# Shaping a minibinder against an acyl carrier protein

The target is an acyl carrier protein from Cyclobacteriaceae, or possibly one domain of it.

Target sequence: MNNITAMRKAIGIFQSYGIPLTGKKKAANFYYDLRMDKIFVSGLIFELEYELKKELEDDKIARIQTPSELIDTLLKAS

Its binding site is mostly helical. A largely nonpolar stretch includes Ile39, Phe40, Gly43, Phe46 and Tyr50, accompanied by the acidic Asp37, Glu47, Glu49, Glu51, Glu55 and Asp58.

The 91-residue starting binder, which serves as the first lead: SKFAREVVFLQGAVALLEHPLAKMENLHNTQPGAKLSPTLKRKLKQGIKDIEDKVASIGTGKENPYAGTVRALKRRIKELIAKLKAGLAKL

This is the structural model for those sequences.
């Protein structure tokens, strides 16, 4: 899967969780700025892993705080 | 209020469960015999468990003005979880 296709899928998935990936929102903290429950953040991450065919380690997931960090981590993952 | 936030959580949990269920059903229909990786299977099982625990903590007592709505949402969530668990057993 190329990065353009992966990014298009990611944008759609983030939008389904109410997170536009434009401007300042991609740097917003999931928990403190977006006020998301951890269960929903975990669900977002799972959908991204499934659709992008990536698997993130639990310790990396625990450190991710923003949409941009999540996307960067996913694009590097194998 | 606490009770309104709990209803919003339950509504979100329904939506959250419907997404992986639809994908699992599509995978089963289009790729019979396909398997989900052990890592993703474990993560989905953990997510289901976390939802079950949170849902169990939400009460339907007399003090809850949304008790009827909560009971209906809990029934829907239980139904979705049962379907997900059945699908996971096949993957």
């Amino acid at each position: 899967m190329n990065n353009i296709t992966a990014m298009r899928k990611a944008i759609g998935i983030f939008q389904s969780y109410g997170i536009p990936l434009t401007g300042k929102k991609k740097a917003a903290n999931f928990y403190y700025d977006l006020r998301m429950d951890k269960i929903f953040v975990s669900g977002l991450i799972f959908e991204l892993e499934y659709e992008l065919k990536k698997e993130l380690e639990d310790d990396k997931i625990a450190r991710i705080q923003t949409p941009s960090e999540l996307i960067d981590t996913l694009l590097k993952a194998s | 209020s606490k009770f309104a936030r709990e209803v919003v959580f339950l509504q979100g949990a329904v939506a959250l469960l419907e997404h992986p269920l639809a994908k699992m059903e599509n995978l089963h229909n289009t790729q019979p015999g396909a398997k989900l990786s052990p890592t993703l299977k474990r993560k989905l099982k953990q997510g289901i468990k976390d939802i079950e625990d949170k849902v169990a903590s939400i009460g339907t007592g007399k003090e809850n003005p949304y008790a009827g709505t909560v009971r209906a949402l809990k029934r829907r969530i239980k139904e979705l979880i049962a379907k997900l668990k059945a699908g996971l057993a096949k993957l």

This binder meets the site with its first two helices and the loop between them. All structures here are computed, and each swap's effect is inferred from how a modelled interface scores, with nothing measured.

Candidate 1. The swap p.Thr39Arg replaces a helix 2 threonine resting against target Glu55. It scores below the current lead. The arginine keeps that contact, hydrogen-bonds to the target's Leu56 backbone and forms a salt bridge with its Asp58, so the contacts do not explain the drop.

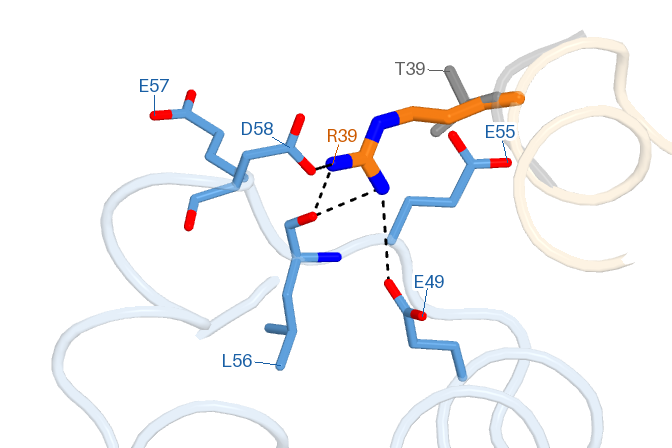
The p.Thr39Arg swap, with the old side chain gray, the new one orange and target residues, including Glu55, Leu56 and Asp58, blue. In every panel, a dashed line is a polar contact in that particular model; the description keeps to bonds found in a majority of the models.

Candidate 2. Here p.Phe9Tyr alters a helix 1 ring lying on target Ile39 and Phe40, and p.Leu44Ile a helix 2 contact with target Phe46. Computed binding goes down sharply. Both keep their partners and the tyrosine adds target Asp37, but binder Lys23, Leu40 and Lys43 each lose some packing. The fit may be sensitive to shape, though neither swap can be blamed alone.

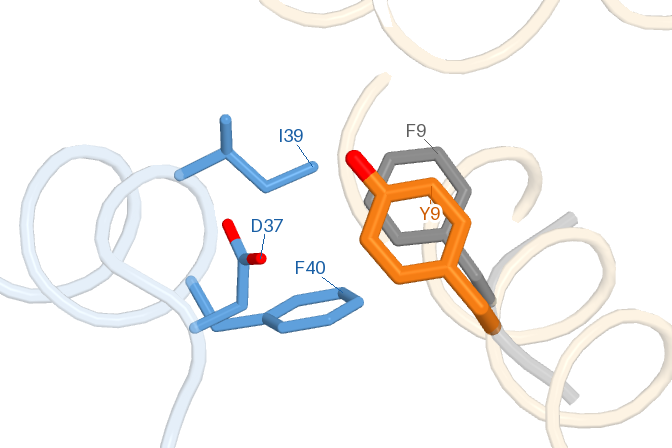
The p.Phe9Tyr swap beside target Asp37, Ile39 and Phe40.

Candidate 3. In helix 2, p.Asp50Trp replaces an aspartate touching target Ile39. The result is expected to be a much weaker binder. Tryptophan reaches target Ser42 as well as Ile39; its bulk or the lost charge may be costly, but the contacts show no clear cause.

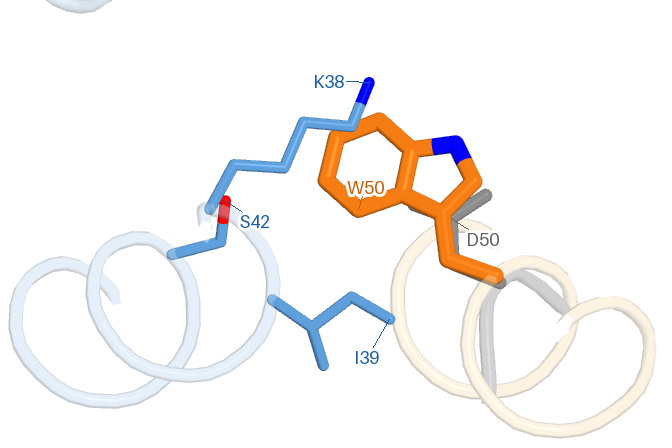
The p.Asp50Trp swap with target Lys38, Ile39 and Ser42.

Candidate 4. This candidate pairs p.Phe9Ile with p.Leu16Met in helix 1. Both original residues touch target Ile39 and Phe40, and the leucine also meets target Tyr17 and Gly43. The pair is far inferior by the score. On the target, isoleucine reaches only Asp37, and methionine only Ile39 and Gly43. Neither now covers target Phe40, a plausible cause.

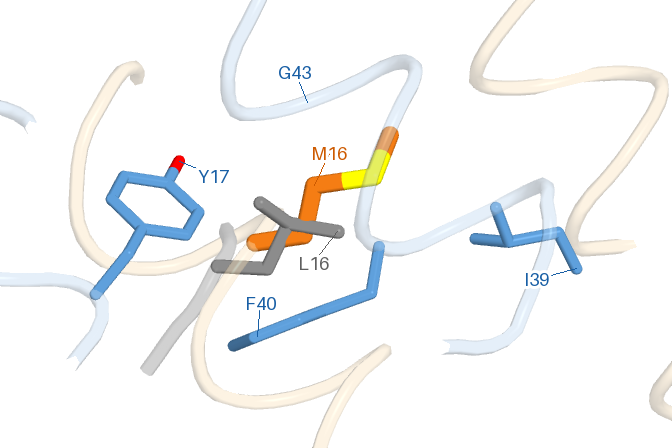
The p.Leu16Met swap among target Tyr17, Ile39, Phe40 and Gly43.

Candidate 5. With p.Arg42Lys, the change falls on a helix 2 salt bridge to target Asp58. Computed binding goes down. Lysine keeps the charge but finds no lasting partner, suggesting that the bridge needs arginine's reach or its broad guanidinium group.

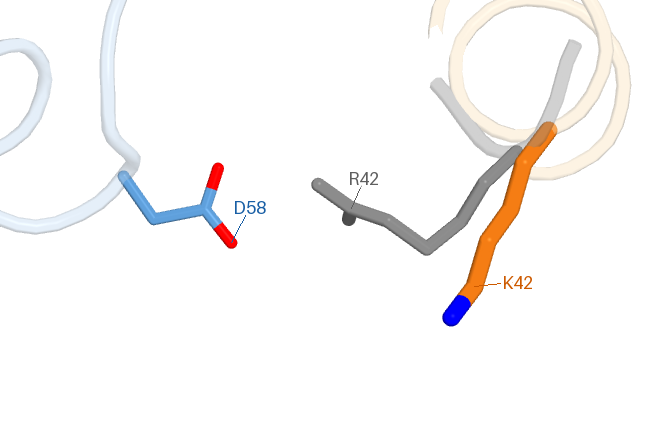
The p.Arg42Lys swap and target Asp58.

Candidate 6. Now p.Leu16Met comes alone, replacing the leucine that meets target Tyr17, Ile39, Phe40 and Gly43. It is predicted to be tolerated, with no gain, and is not kept. Methionine lies against target Tyr17 and Phe40, apparently an adequate nonpolar substitute. This points to p.Phe9Ile, or the combination, as the trouble in candidate 4.

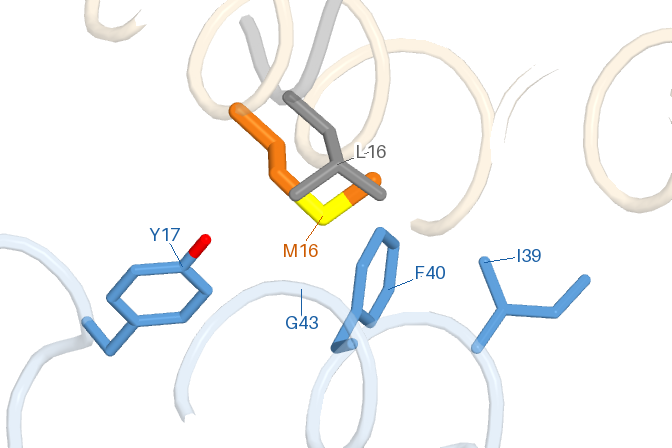
The p.Leu16Met swap with target Tyr17, Ile39, Phe40 and Gly43.

Candidate 7. Helix 1 receives p.Ala13Ser and p.Lys23Ala. The original alanine grazes target Phe40, while the lysine lies along target Tyr50 and forms salt bridges with its neighbours Glu47 and Glu51. Together the swaps are predicted to be damaging. Serine remains marginal and the new alanine retains only target Tyr50, so the lost bridges are the likelier cause, though that is not isolated.

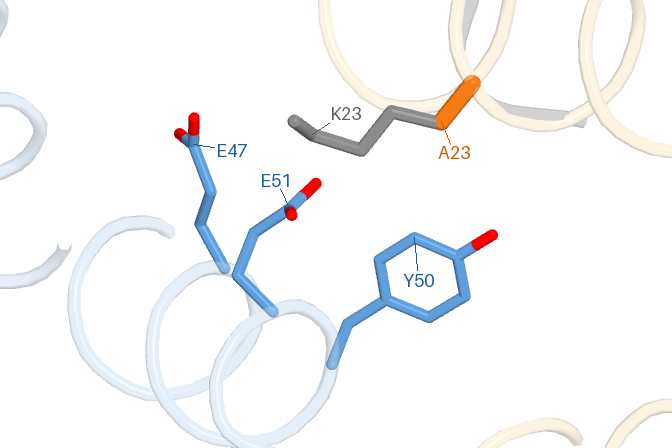
The p.Lys23Ala swap facing target Glu47, Tyr50 and Glu51.

Candidate 8. The swap p.His19Tyr replaces a helix 1 histidine that touches and hydrogen-bonds to target Glu47. It scores above the current lead and is carried forward. Tyrosine spans target Phe46, Glu47 and Glu51, hydrogen-bonding to the last. The longer aromatic side chain probably suits this meeting of nonpolar and acidic surfaces.

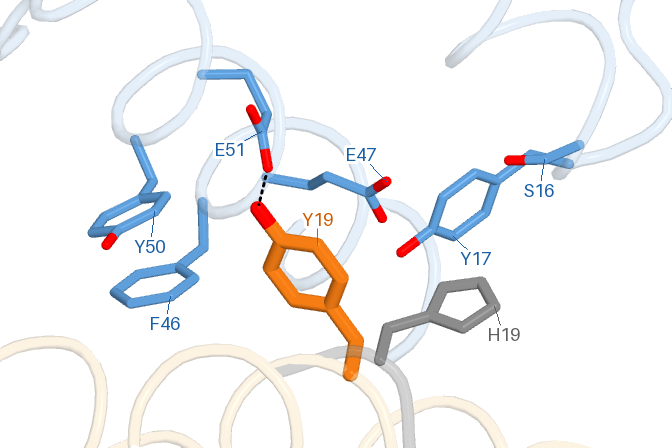
The p.His19Tyr swap near target Phe46, Glu47 and Glu51.

Candidate 9. In helix 2, p.Leu40Lys replaces a leucine lying against target Phe46 and Glu55. Computed binding holds level, and leucine stays. Lysine meets the target through Tyr50, a salt bridge to Glu55 and a hydrogen bond to the Lys54 backbone. These gains may be offset as it leaves target Phe46 and binder Leu36 leaves target Tyr50.

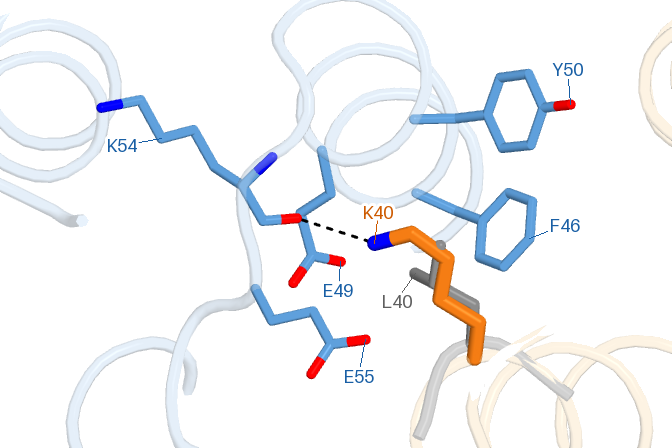
The p.Leu40Lys swap with target Phe46, Tyr50, Lys54 and Glu55.

Candidate 10. Next, p.Ala13Phe enlarges the helix 1 alanine at the edge of target Phe40. It scores about level with the current lead and is not adopted. The ring covers target Ile39 and Phe40, but binder Phe9 trades target Ile39 for Asp37, so packing may simply be redistributed.

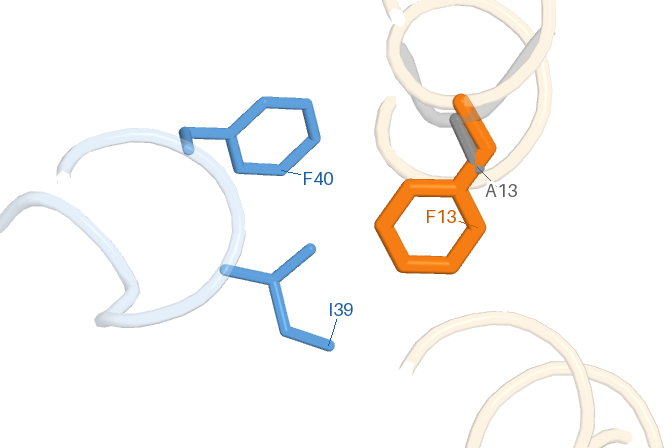
The p.Ala13Phe swap beside target Ile39 and Phe40.

Candidate 11. The swaps p.Pro20Val in helix 1 and p.Gly47Ile in helix 2 replace residues with no persistent target contact. The pair is predicted to be advantageous, and both join Tyr19 in the current lead. Each new side chain reaches target Phe46, and the isoleucine also meets target Ser42. Binder Met24 gains target Tyr50, while binder Leu16 exchanges its partners for target Gly43. Added packing and the removal of two poor helix formers could both help; the credit cannot be divided.

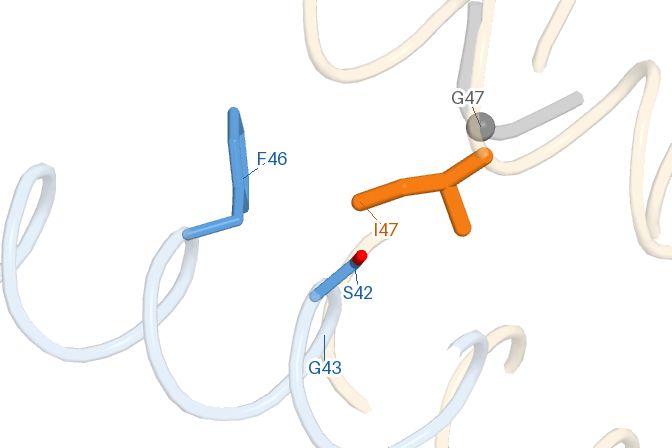
The p.Gly47Ile swap near target Ser42, Gly43 and Phe46.

Candidate 12. In helix 1, p.Leu16Gln changes the leucine now over target Gly43, and p.Leu27Ile one that skims target Tyr50. This is expected to be a weaker binder. Glutamine hydrogen-bonds to target Tyr17 and touches target Phe40, and isoleucine settles on target Tyr50. However, binder Tyr19 loses its hydrogen bond, and binder Val20 and Lys23 leave target Phe46 and Tyr50 respectively, which may outweigh the gains.

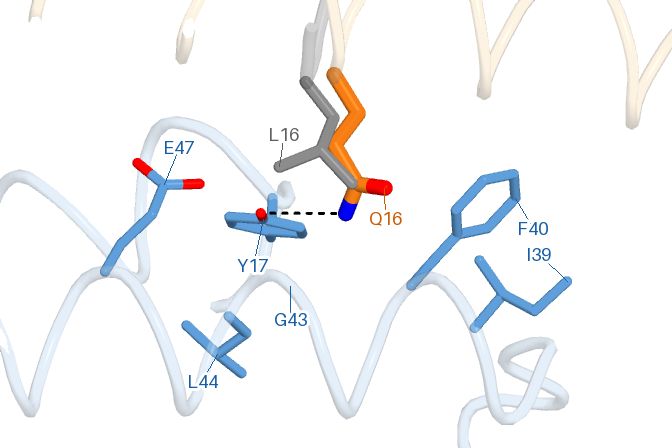
The p.Leu16Gln swap among target Tyr17, Phe40 and Gly43.

Candidate 13. Helix 2 takes p.Leu44Asn and p.Ile51Trp, at residues touching target Phe46 and Ile39 respectively. The candidate scores far below the current lead. It cannot be placed reliably on the target, so its contacts are unknown. Lost nonpolar packing, crowding by tryptophan, or both could be responsible.

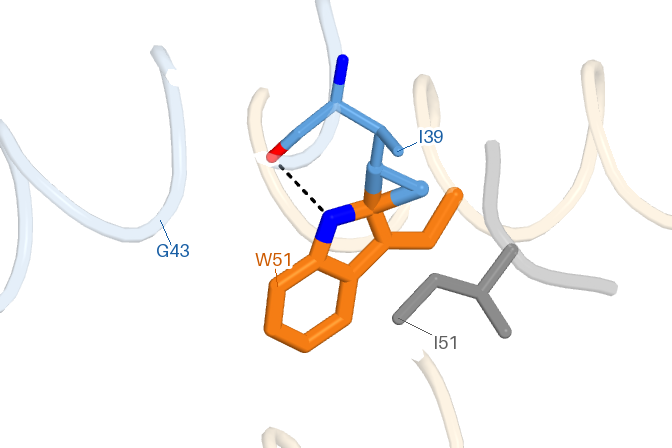
The p.Ile51Trp swap with target Ile39 and Gly43.

Candidate 14. The single swap p.Leu16Ser shortens the helix 1 leucine over target Gly43. It is inferior by the score. Serine only brushes target Phe40, and binder Tyr19, Val20 and Lys23 lose the same contacts as in candidate 12. With methionine tolerated earlier, this suggests that a sizeable nonpolar residue here helps seat its neighbours.

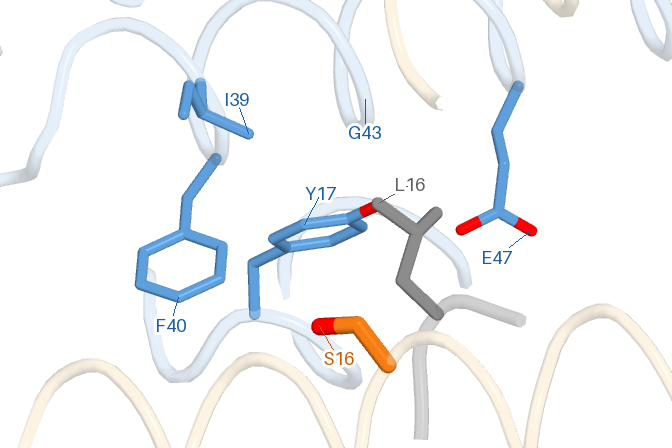
The p.Leu16Ser swap near target Tyr17, Phe40 and Gly43.

Candidate 15. With p.Val20Ile, the helix 1 valine against target Phe46 grows by one carbon. Computed binding is essentially unchanged, so valine remains. Isoleucine touches the same ring, and its extra carbon seems to add little.

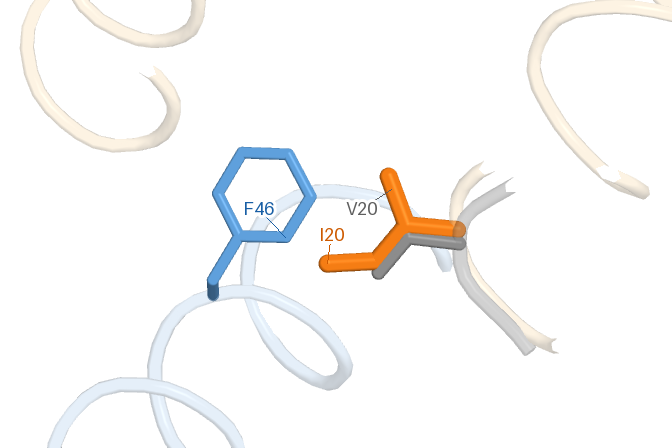
The p.Val20Ile swap and target Phe46.

Candidate 16. The swap p.Gly12Ile adds a side chain where helix 1 scarcely reaches target Phe40. It is predicted to be neutral and is not kept. Both the isoleucine and binder Ala13 now rest on that ring; why this brings no benefit is unclear.

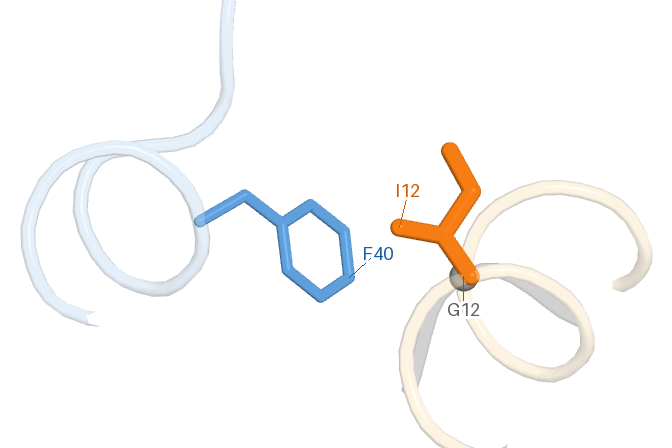
The p.Gly12Ile swap beside target Phe40.

Candidate 17. Here p.Lys23Tyr accompanies p.Lys43Glu. The first lysine, in helix 1, touches target Tyr50 and pairs with target Glu51; the second, in helix 2, pairs with target Glu49 and hydrogen-bonds to the target's Leu56 backbone. Computed binding falls steeply. The binder docks differently, with tyrosine making no stable contact and glutamate hydrogen-bonding to target Asn2. Losing two positive charges and adding a negative one probably suits this acidic surface poorly.

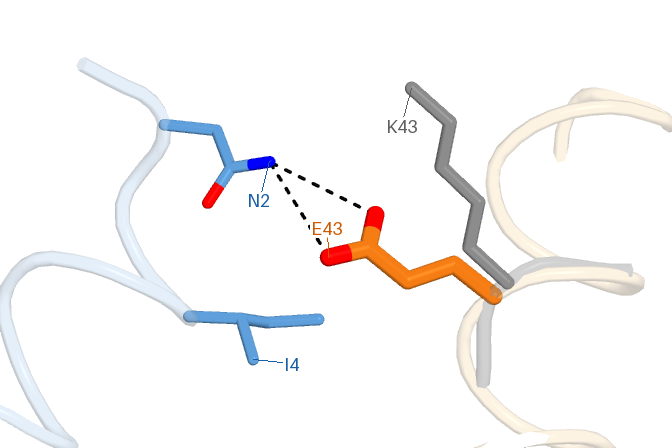
The p.Lys43Glu swap near target Asn2 and Ile4, with the old binder overlaid on the new pose.

Candidate 18. The swaps p.Lys23Gly and p.Lys43Asn replace the same lysines, partners of target Glu51 and Glu49. They are predicted to be severely damaging. Glycine's backbone hydrogen-bonds to target Tyr50, while asparagine only grazes target Glu49, Asp58 and Ile61. Both salt bridges vanish, along with some packing by binder Met24, Thr39 and Leu40. Losing the lysines thus appears costly even without charge reversal, although glycine may also loosen the helix.

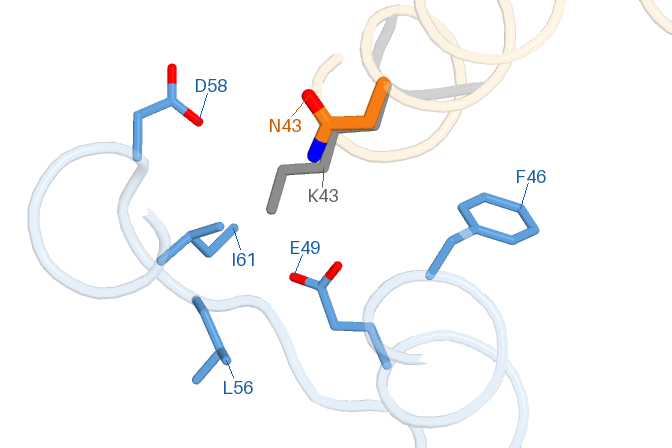
The p.Lys43Asn swap with target Glu49, Leu56, Asp58 and Ile61.

The best design overall is candidate 11, carrying p.His19Tyr, p.Pro20Val and p.Gly47Ile. It scores far above the start, and its interface is predicted with confidence.

Final sequence: SKFAREVVFLQGAVALLEYVLAKMENLHNTQPGAKLSPTLKRKLKQIIKDIEDKVASIGTGKENPYAGTVRALKRRIKELIAKLKAGLAKL

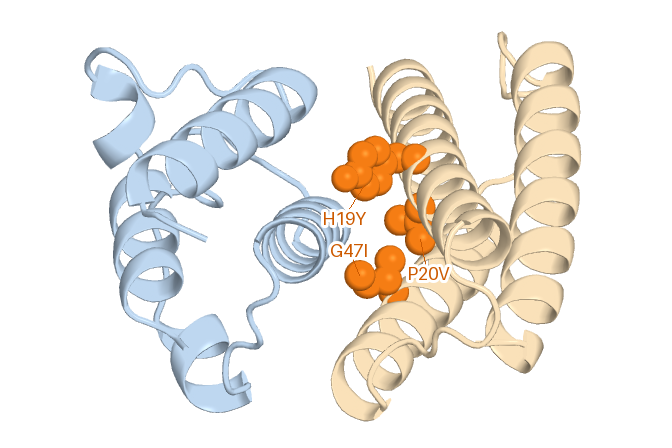
The final complex, with the target pale blue, the binder pale orange and the side chains from p.His19Tyr, p.Pro20Val and p.Gly47Ile as orange spheres.

The predictions favor a nonpolar centre, with binder Val20, Leu40, Leu44 and Ile47 around target Phe46, and binder Phe9 and Ile51 on the target's Ile39 and Phe40 patch. Binder position 20 accepts valine or isoleucine, and position 16 prefers a sizeable nonpolar residue such as leucine. Along the acidic edge, they favor binder Tyr19 and Lys23 for target Glu51, binder Lys43 for target Glu49, and binder Arg42 for target Asp58.

In the binder, they disfavor polar residues at 16, arginine at 39, lysine at 42 and tryptophan at 50. Paired swaps also argue for caution in replacing Phe9, Leu44, Ile51 or the lysines at 23 and 43. Extra bulk at 12 or 13 adds contacts without improving computed binding.